# Substitutions in a minibinder against a Paenibacillus DUF2513 protein

The site on this DUF2513 domain-containing protein from Paenibacillus poses a mixed chemical problem. Helical leucines and a tryptophan offer nonpolar surface, while neighboring loops carry both acids and lysines. A 70-residue minibinder has to cover the former without stranding the charges of the latter. All structures and binding effects described here are computed, and none is measured.

Target sequence: MKRNMDIVRDLLLLTESLGPEGEHPQKVPYKSSWIDGVDDIEFYYHVRILEEAGFISTYHLNREFDFDTNTAGPEKYYPVTLTWQGHEFLDSIRDNNSWEKVKNSLGKNLSTVPVAVLATVTTEMAKEWALKKLGLK

Starting binder: QRAARRGSRTAREELREARERVPALRRYIKRKERALRRNPRHPVAPALRDLLQELRADLAEAIFNVKRLQ

In silico complex, binder last:
Amino acid sequence: MKRNMDIVRDLLLLTESLGPEGEHPQKVPYKSSWIDGVDDIEFYYHVRILEEAGFISTYHLNREFDFDTNTAGPEKYYPVTLTWQGHEFLDSIRDNNSWEKVKNSLGKNLSTVPVAVLATVTTEMAKEWALKKLGLK
Amino acid sequence: QRAARRGSRTAREELREARERVPALRRYIKRKERALRRNPRHPVAPALRDLLQELRADLAEAIFNVKRLQ
């Protein structure tokens, strides 16, 4: 499945907003319905790659067997928090103007470079724009 | 009495904890309501509405639990 970086940005925003203040149990699992036009397979693919890359922390409940229907229930992922790397990455792409510039600069490379490399690049791009705004470049 | 038989920290501590949970939930709900007003669009708004629905159910349960334990 091809990585969609708009979904990645949305998941970072969702995780930031839903994350508990302190060590509070999670109340709501991730739901694909929060993002228009994204099915469960694509949505949870992006949740998993962000967790594996170390940008989000989640709580995962394995499927529960339903004895009434003799079937396994759905797996559930719960947002816990953004990691430190997740916060830095989100901050580099949070602003819509900055995000559009990143997408235009990277083009097709946006979906093909490793996510950790992309996070480094977007952080450096955000730093360069901040320096230009302050007249230091 | 049931309180006396539950050991050194059961009945009185249970009621105190139940009473403290109510204002804690009210504060948490208020913070998320404020966040929803600041984030009125996709993807954040529908997620915060789902969270608030669950928190309000928790609050109703917490209020009921205080009444049950009194």

Initially, binder P43, in the loop between helices 2 and 3, rests against target D10 and L14. From helix 3, V44, P46, A47 and L51 cover target L13, S17, L18, K27 and W34, while D50 and D58 pair with target K31 and K27. On helix 2, K32 hydrogen-bonds to the backbone of target S17.

Each step makes its substitutions in the current lead, the best design so far, and is compared with it.

## Step 1: R to E at position 27, P to A at position 46

The predicted binding call is an improvement over the starting design. Position 27, on helix 2, has no lasting target contact as either residue. At position 46, alanine only grazes target W34, where proline lay against it. Elsewhere, binder Y28 and K32 engage target E21, the lysine through a salt bridge, while V44 leaves target S17. The gain may be indirect, and neither substitution can be credited alone. Both carry forward.

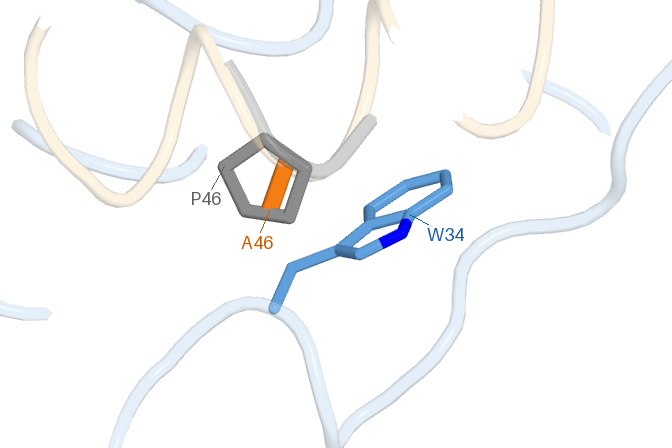
P to A at position 46 beside target W34, with the old side chain gray, the new one orange and target residues blue. Each close-up shows one of several predicted models, with close polar atoms joined by dashes; the text counts only contacts that most of the models share.

## Step 2: A to I at position 47, L to Y at position 51

My guess from the modelling is that this pair greatly weakens binding. In the lead, helix 3 residue A47 fits against target L18 and W34, and L51 against target L18 and K27. The variant has no reliable placement on the target. Enlarging two neighboring contact residues plausibly crowds this patch, and the lead stays.

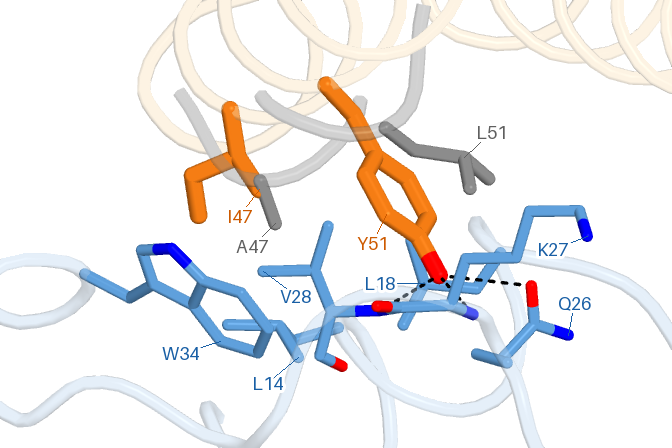
A to I at position 47 and L to Y at position 51, with target L18, K27 and W34.

## Step 3: K to E at position 32, D to E at position 50

Computationally, this binder compares very unfavorably with the current lead, and its docking is uncertain. Binder K32 had bonded to the target's S17 backbone and E21 carboxylate, and glutamate can replace neither interaction. D50 had bridged to target K31 and hydrogen-bonded to W34; glutamate keeps the charge but changes the reach. Either could be costly, and both are dropped.

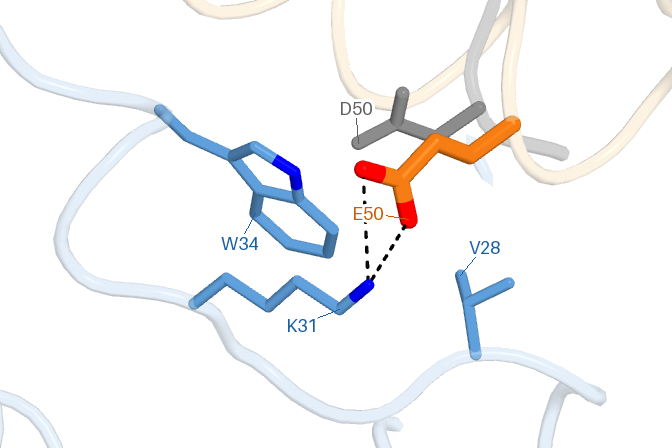
D to E at position 50, with target V28, K31 and W34.

## Step 4: K to M at position 32, A to S at position 46

The computed result is much weaker binding, without a dependable bound arrangement. Methionine has roughly lysine's length but lacks the ammonium group that served target S17 and E21. Serine adds polarity where alanine brushed target W34. I suspect the lost charge, though the pair does not isolate it. The lead stands.

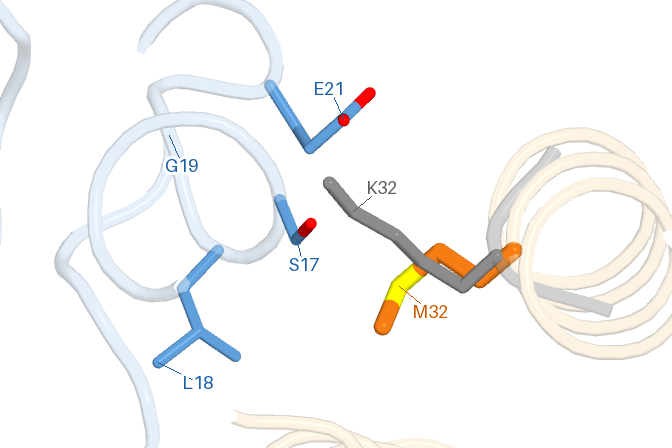
K to M at position 32, overlaid on the earlier design's pose, with target S17 and E21.

## Step 5: E to R at position 20, R to Y at position 21, A to S at position 24

Predicted binding improves relative to the current lead. Binder R21 had sat near a like charge, target K27. Tyrosine instead lies against target E23 and H24 and hydrogen-bonds to the histidine. Positions 20 and 24 had no steady contacts; now R20 forms a salt bridge with E23, and S24 hydrogen-bonds to E23 and H24.

Helix 2 thus trades a likely repulsion for a polar network on the target loop, although binder E17 now lies near the like-charged E23. All three substitutions carry forward and share the credit.

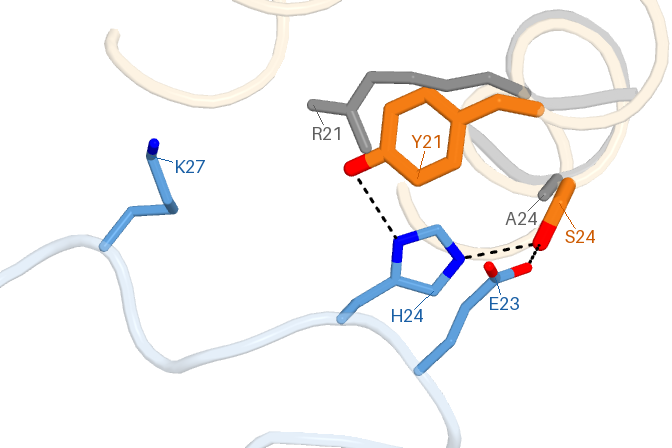
R to Y at position 21 and A to S at position 24, with target E23, H24 and K27.

## Step 6: P to E at position 43, A to K at position 47

I expect a large loss of binding, and the model finds no convincing complex. Binder P43 had nestled among target D10, L14, W34 and I35, so glutamate would bring an acid beside an acid. Lysine would put a long, charged chain where A47 met target L18 and W34. Neither is kept.

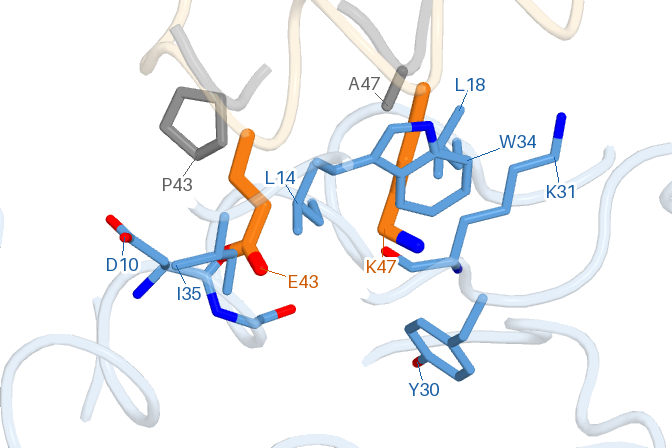
P to E at position 43 and A to K at position 47, overlaid on the earlier design's pose, with target D10, L14, L18 and W34.

## Step 7: L to I at position 25, A to V at position 46

Computationally, this variant binds comparably to the current lead. Isoleucine on helix 2 meets target H24 as leucine did, and valine, like alanine, only skims target W34. These conservative nonpolar changes leave their own contacts much as they were, and the lead is retained.

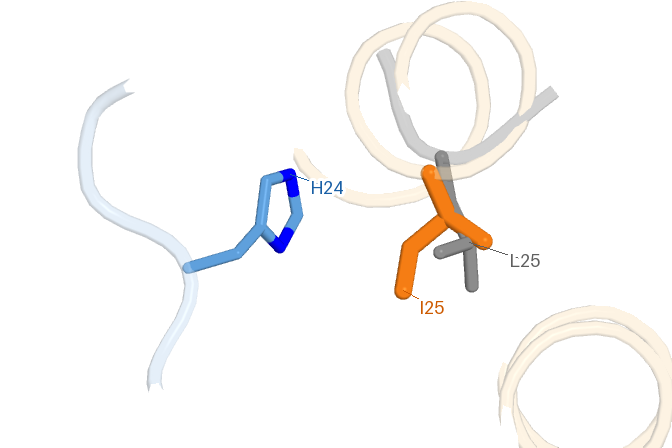
L to I at position 25, with target H24.

## Step 8: R to K at position 31, K to E at position 32

The calculation gives far weaker binding. Lysine at binder position 31 keeps the salt bridge to target E21 but loses arginine's additional packing. E32 gives up the hydrogen bonds to the backbone of target S17 and G19, as expected for a carboxylate, which cannot donate to carbonyls. The bridge from binder R20 to target E23 also disappears. The pair is discarded.

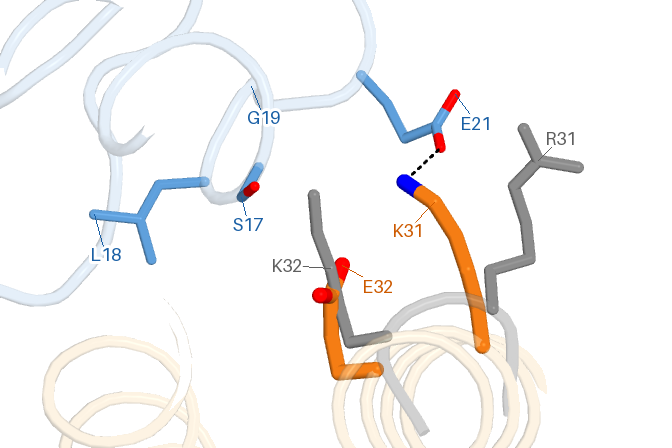
R to K at position 31 and K to E at position 32, with target S17, G19 and E21.

## Step 9: R to N at position 31, L to Y at position 48

The predicted call is sharply weakened binding. Short, neutral asparagine makes no steady contact where arginine paired with target E21. On helix 3, tyrosine lies against target S17 as leucine did. The missing salt bridge is the more visible explanation, though the added bulk may contribute. The lead is unchanged.

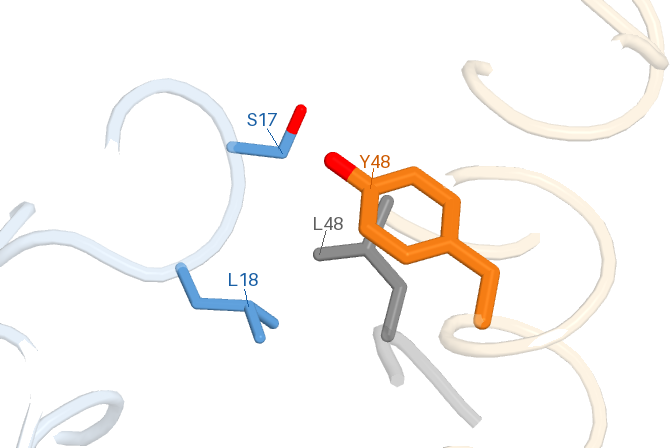
L to Y at position 48, with target S17 and L18.

## Step 10: H to S at position 42, A to G at position 47

My guess, based on the prediction, is that this pair strengthens binding. Binder loop residue H42 had touched target W34 and hydrogen-bonded to its backbone; serine does neither. G47 makes only glancing contact with target L14, L18 and W34. Meanwhile, binder V44 gains contact with L14 and A46 with W34.

Removing the methyl group may let helix 3 settle differently, which fits the poor predictions for larger residues at position 47, but the contacts do not fully explain the gain. Both substitutions join the lead.

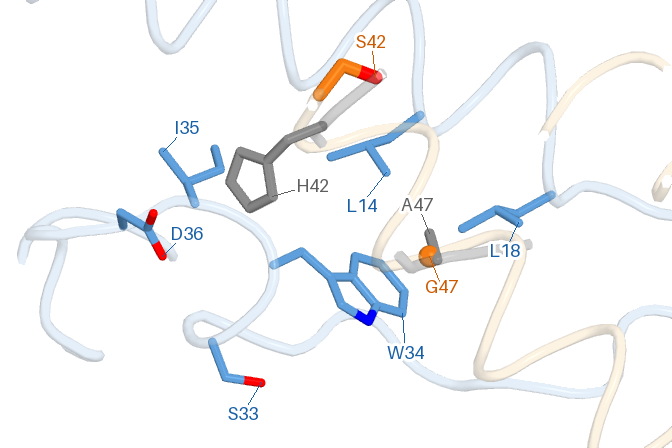
H to S at position 42 and A to G at position 47, with target L14, L18 and W34.

## Step 11: R to A at position 12, Y to V at position 28, A to E at position 35

In the model, this binder performs about as well as the current lead. Position 12 stays out of contact. V28 keeps tyrosine's contact with target H24 but loses E21. E35 adds a hydrogen bond to target S17 where alanine made no contact, and binder P43 and V44 gain target L13 and S17, respectively. Gains and losses may cancel, and none of the three is adopted.

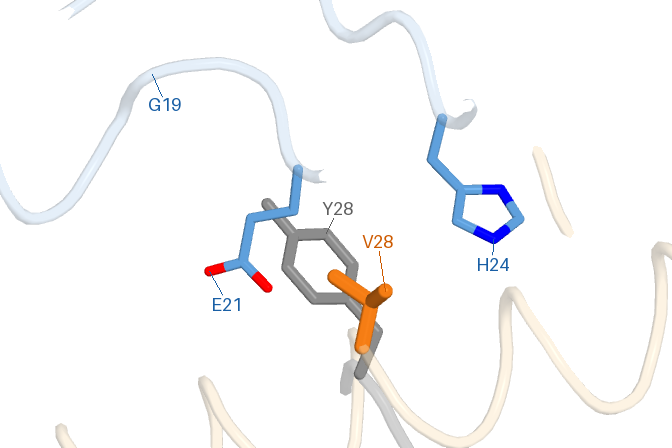
Y to V at position 28, with target E21 and H24.

## Step 12: Y to K at position 28, E to M at position 54

Computed binding is much weaker. Binder K28 gains a salt bridge to target E21 but abandons H24, and M54 on helix 3 extends glutamate's contact with target K27 to V28. However, binder R20 loses its bridge to target E23, and Y21 its packing against E23 and H24. The local gains apparently cannot offset the disturbed loop network, so the lead stays.

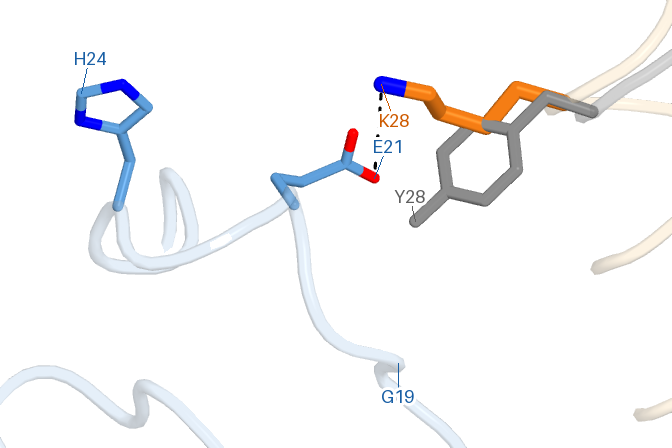
Y to K at position 28, with target E21 and H24.

## Step 13: P to R at position 43, A to F at position 46

Predicted binding falls far below the current lead's. Arginine pairs with target D10, but it approaches the like-charged target R9 and loses proline's contact with I35. Phenylalanine meets target W34, as alanine already did. Farther along helix 3, L51 and E54 shift from target K27 to V28, suggesting that the added bulk displaces the helix. Neither substitution is kept.

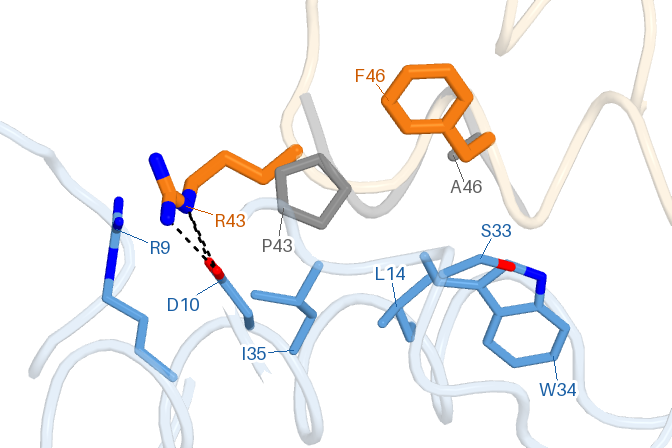
P to R at position 43 and A to F at position 46, with target R9, D10, W34 and I35.

## Step 14: E to D at position 17, D to R at position 58

I expect much weaker binding here, since the model cannot settle on a complex. Position 17, which lay near target E23, remains acidic. Position 58 reverses the charge that paired helix 3 with target K27. That reversal is the likelier cause, and the lead stands.

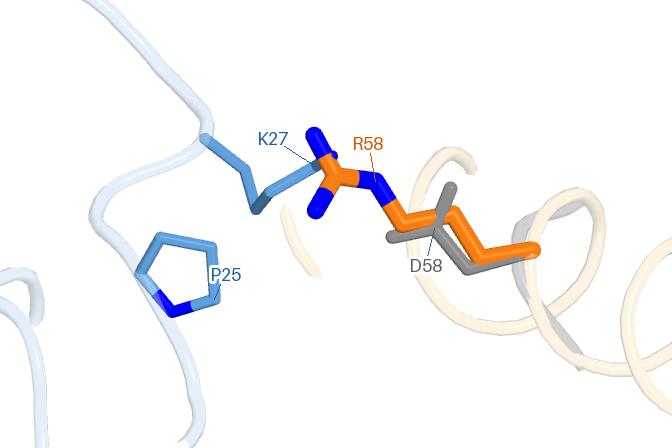
D to R at position 58, overlaid on the earlier design's pose, with target P25 and K27.

## Step 15: P to K at position 43, L to A at position 51

Computationally, this variant binds far less favorably than the current lead. Lysine bridges to target D10 but loses I35. Alanine barely reaches target L18 and V28, whereas leucine covered L18 and K27. Binder R31 also loses its bridge to target E21. One new ion pair seems poor compensation for these losses, and the pair is dropped.

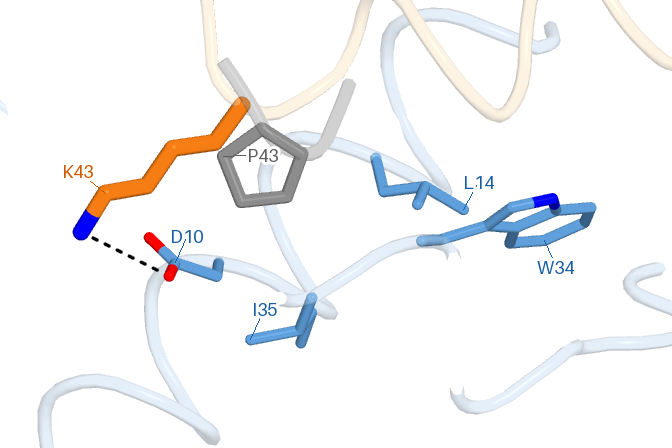
P to K at position 43, with target D10 and I35.

## Step 16: A to E at position 35, A to P at position 46

The computed outcome is tighter binding. As in step 11, binder E35 hydrogen-bonds to target S17, while P43 gains L13 and V44 gains S17. This time Y28 is retained. The restored proline lies against target W34, as alanine did, and may stiffen the start of helix 3. The recurring contacts point to E35, but neither effect is isolated. Both carry forward.

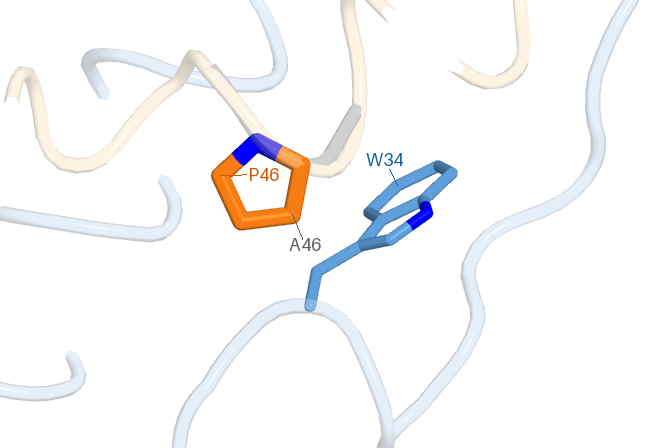
A to P at position 46, with target W34.

## Step 17: R to H at position 31, D to F at position 50

The predicted call is greatly weakened binding. Histidine hardly reaches target E21, arginine's salt-bridge partner. Phenylalanine spreads over target V28, K31 and W34 but gives up aspartate's bridge to K31 and hydrogen bond to W34. More nonpolar contact does not appear to replace these polar anchors. The lead is retained.

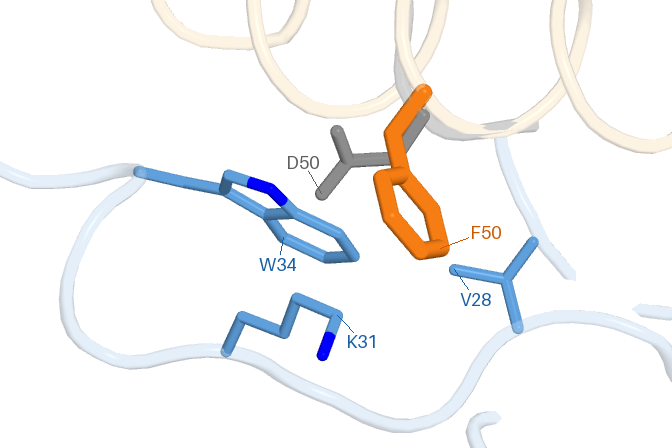
D to F at position 50, with target V28, K31 and W34.

## Step 18: K to Y at position 32, D to E at position 58

My guess is a large drop in binding, as the prediction yields no trustworthy placement. Tyrosine removes the charge with which binder K32 engaged target E21 and the S17 backbone. Glutamate lengthens the acid that paired with target K27. Every variant lacking K32 is predicted to fare badly, although each carries a second substitution. Neither change is adopted.

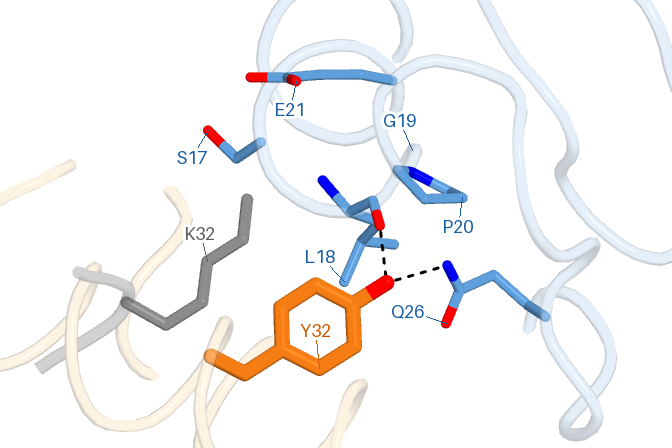
K to Y at position 32, with target S17, G19 and E21.

## The resulting binder

The best design overall comes from step 16. It is predicted to bind far better than the starting design, with a confidently modelled interface. It differs by R20, Y21, S24, E27, E35, S42 and G47, with position 46 back to proline.

Final binder: QRAARRGSRTAREELREARRYVPSLREYIKRKERELRRNPRSPVAPGLRDLLQELRADLAEAIFNVKRLQ

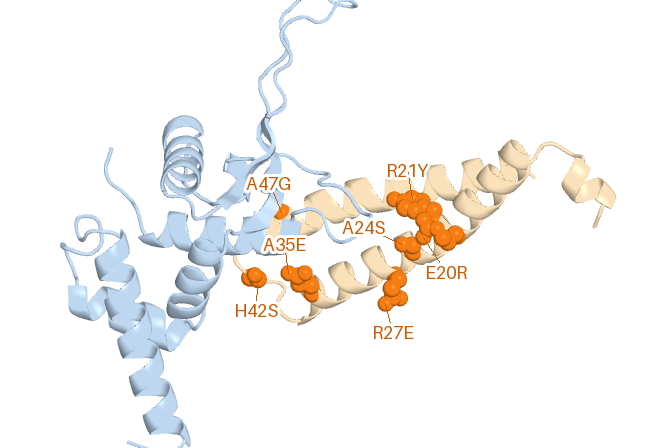
The whole final complex, with the target pale blue, the binder pale orange and side chains that differ from the start as orange spheres.

## What this target wants

The predictions favor compact nonpolar residues over the target's helical patch: binder P43 against D10 and L13, V44 against L13, L14 and S17, and P46 against W34, where alanine and valine also appear tolerated. Leucines at 48 and 51 cover target L18, with a very small residue at 47.

Around this patch, they favor matched polar partners. Binder R31 and K32 face target E21, with K32 and E35 also hydrogen-bonding to S17. Short acids at binder positions 50 and 58 meet target K31 and K27. Binder R20, Y21 and S24 engage target E23 and H24, supported by L25 and Y28 against H24.

The predictions disfavor charge at binder position 43, bulk at 47, resizing L51, and replacing R31, K32, D50 or D58, even in variants that gain a salt bridge or extra packing. Because substitutions always come in groups, these preferences are inferences from recurring patterns.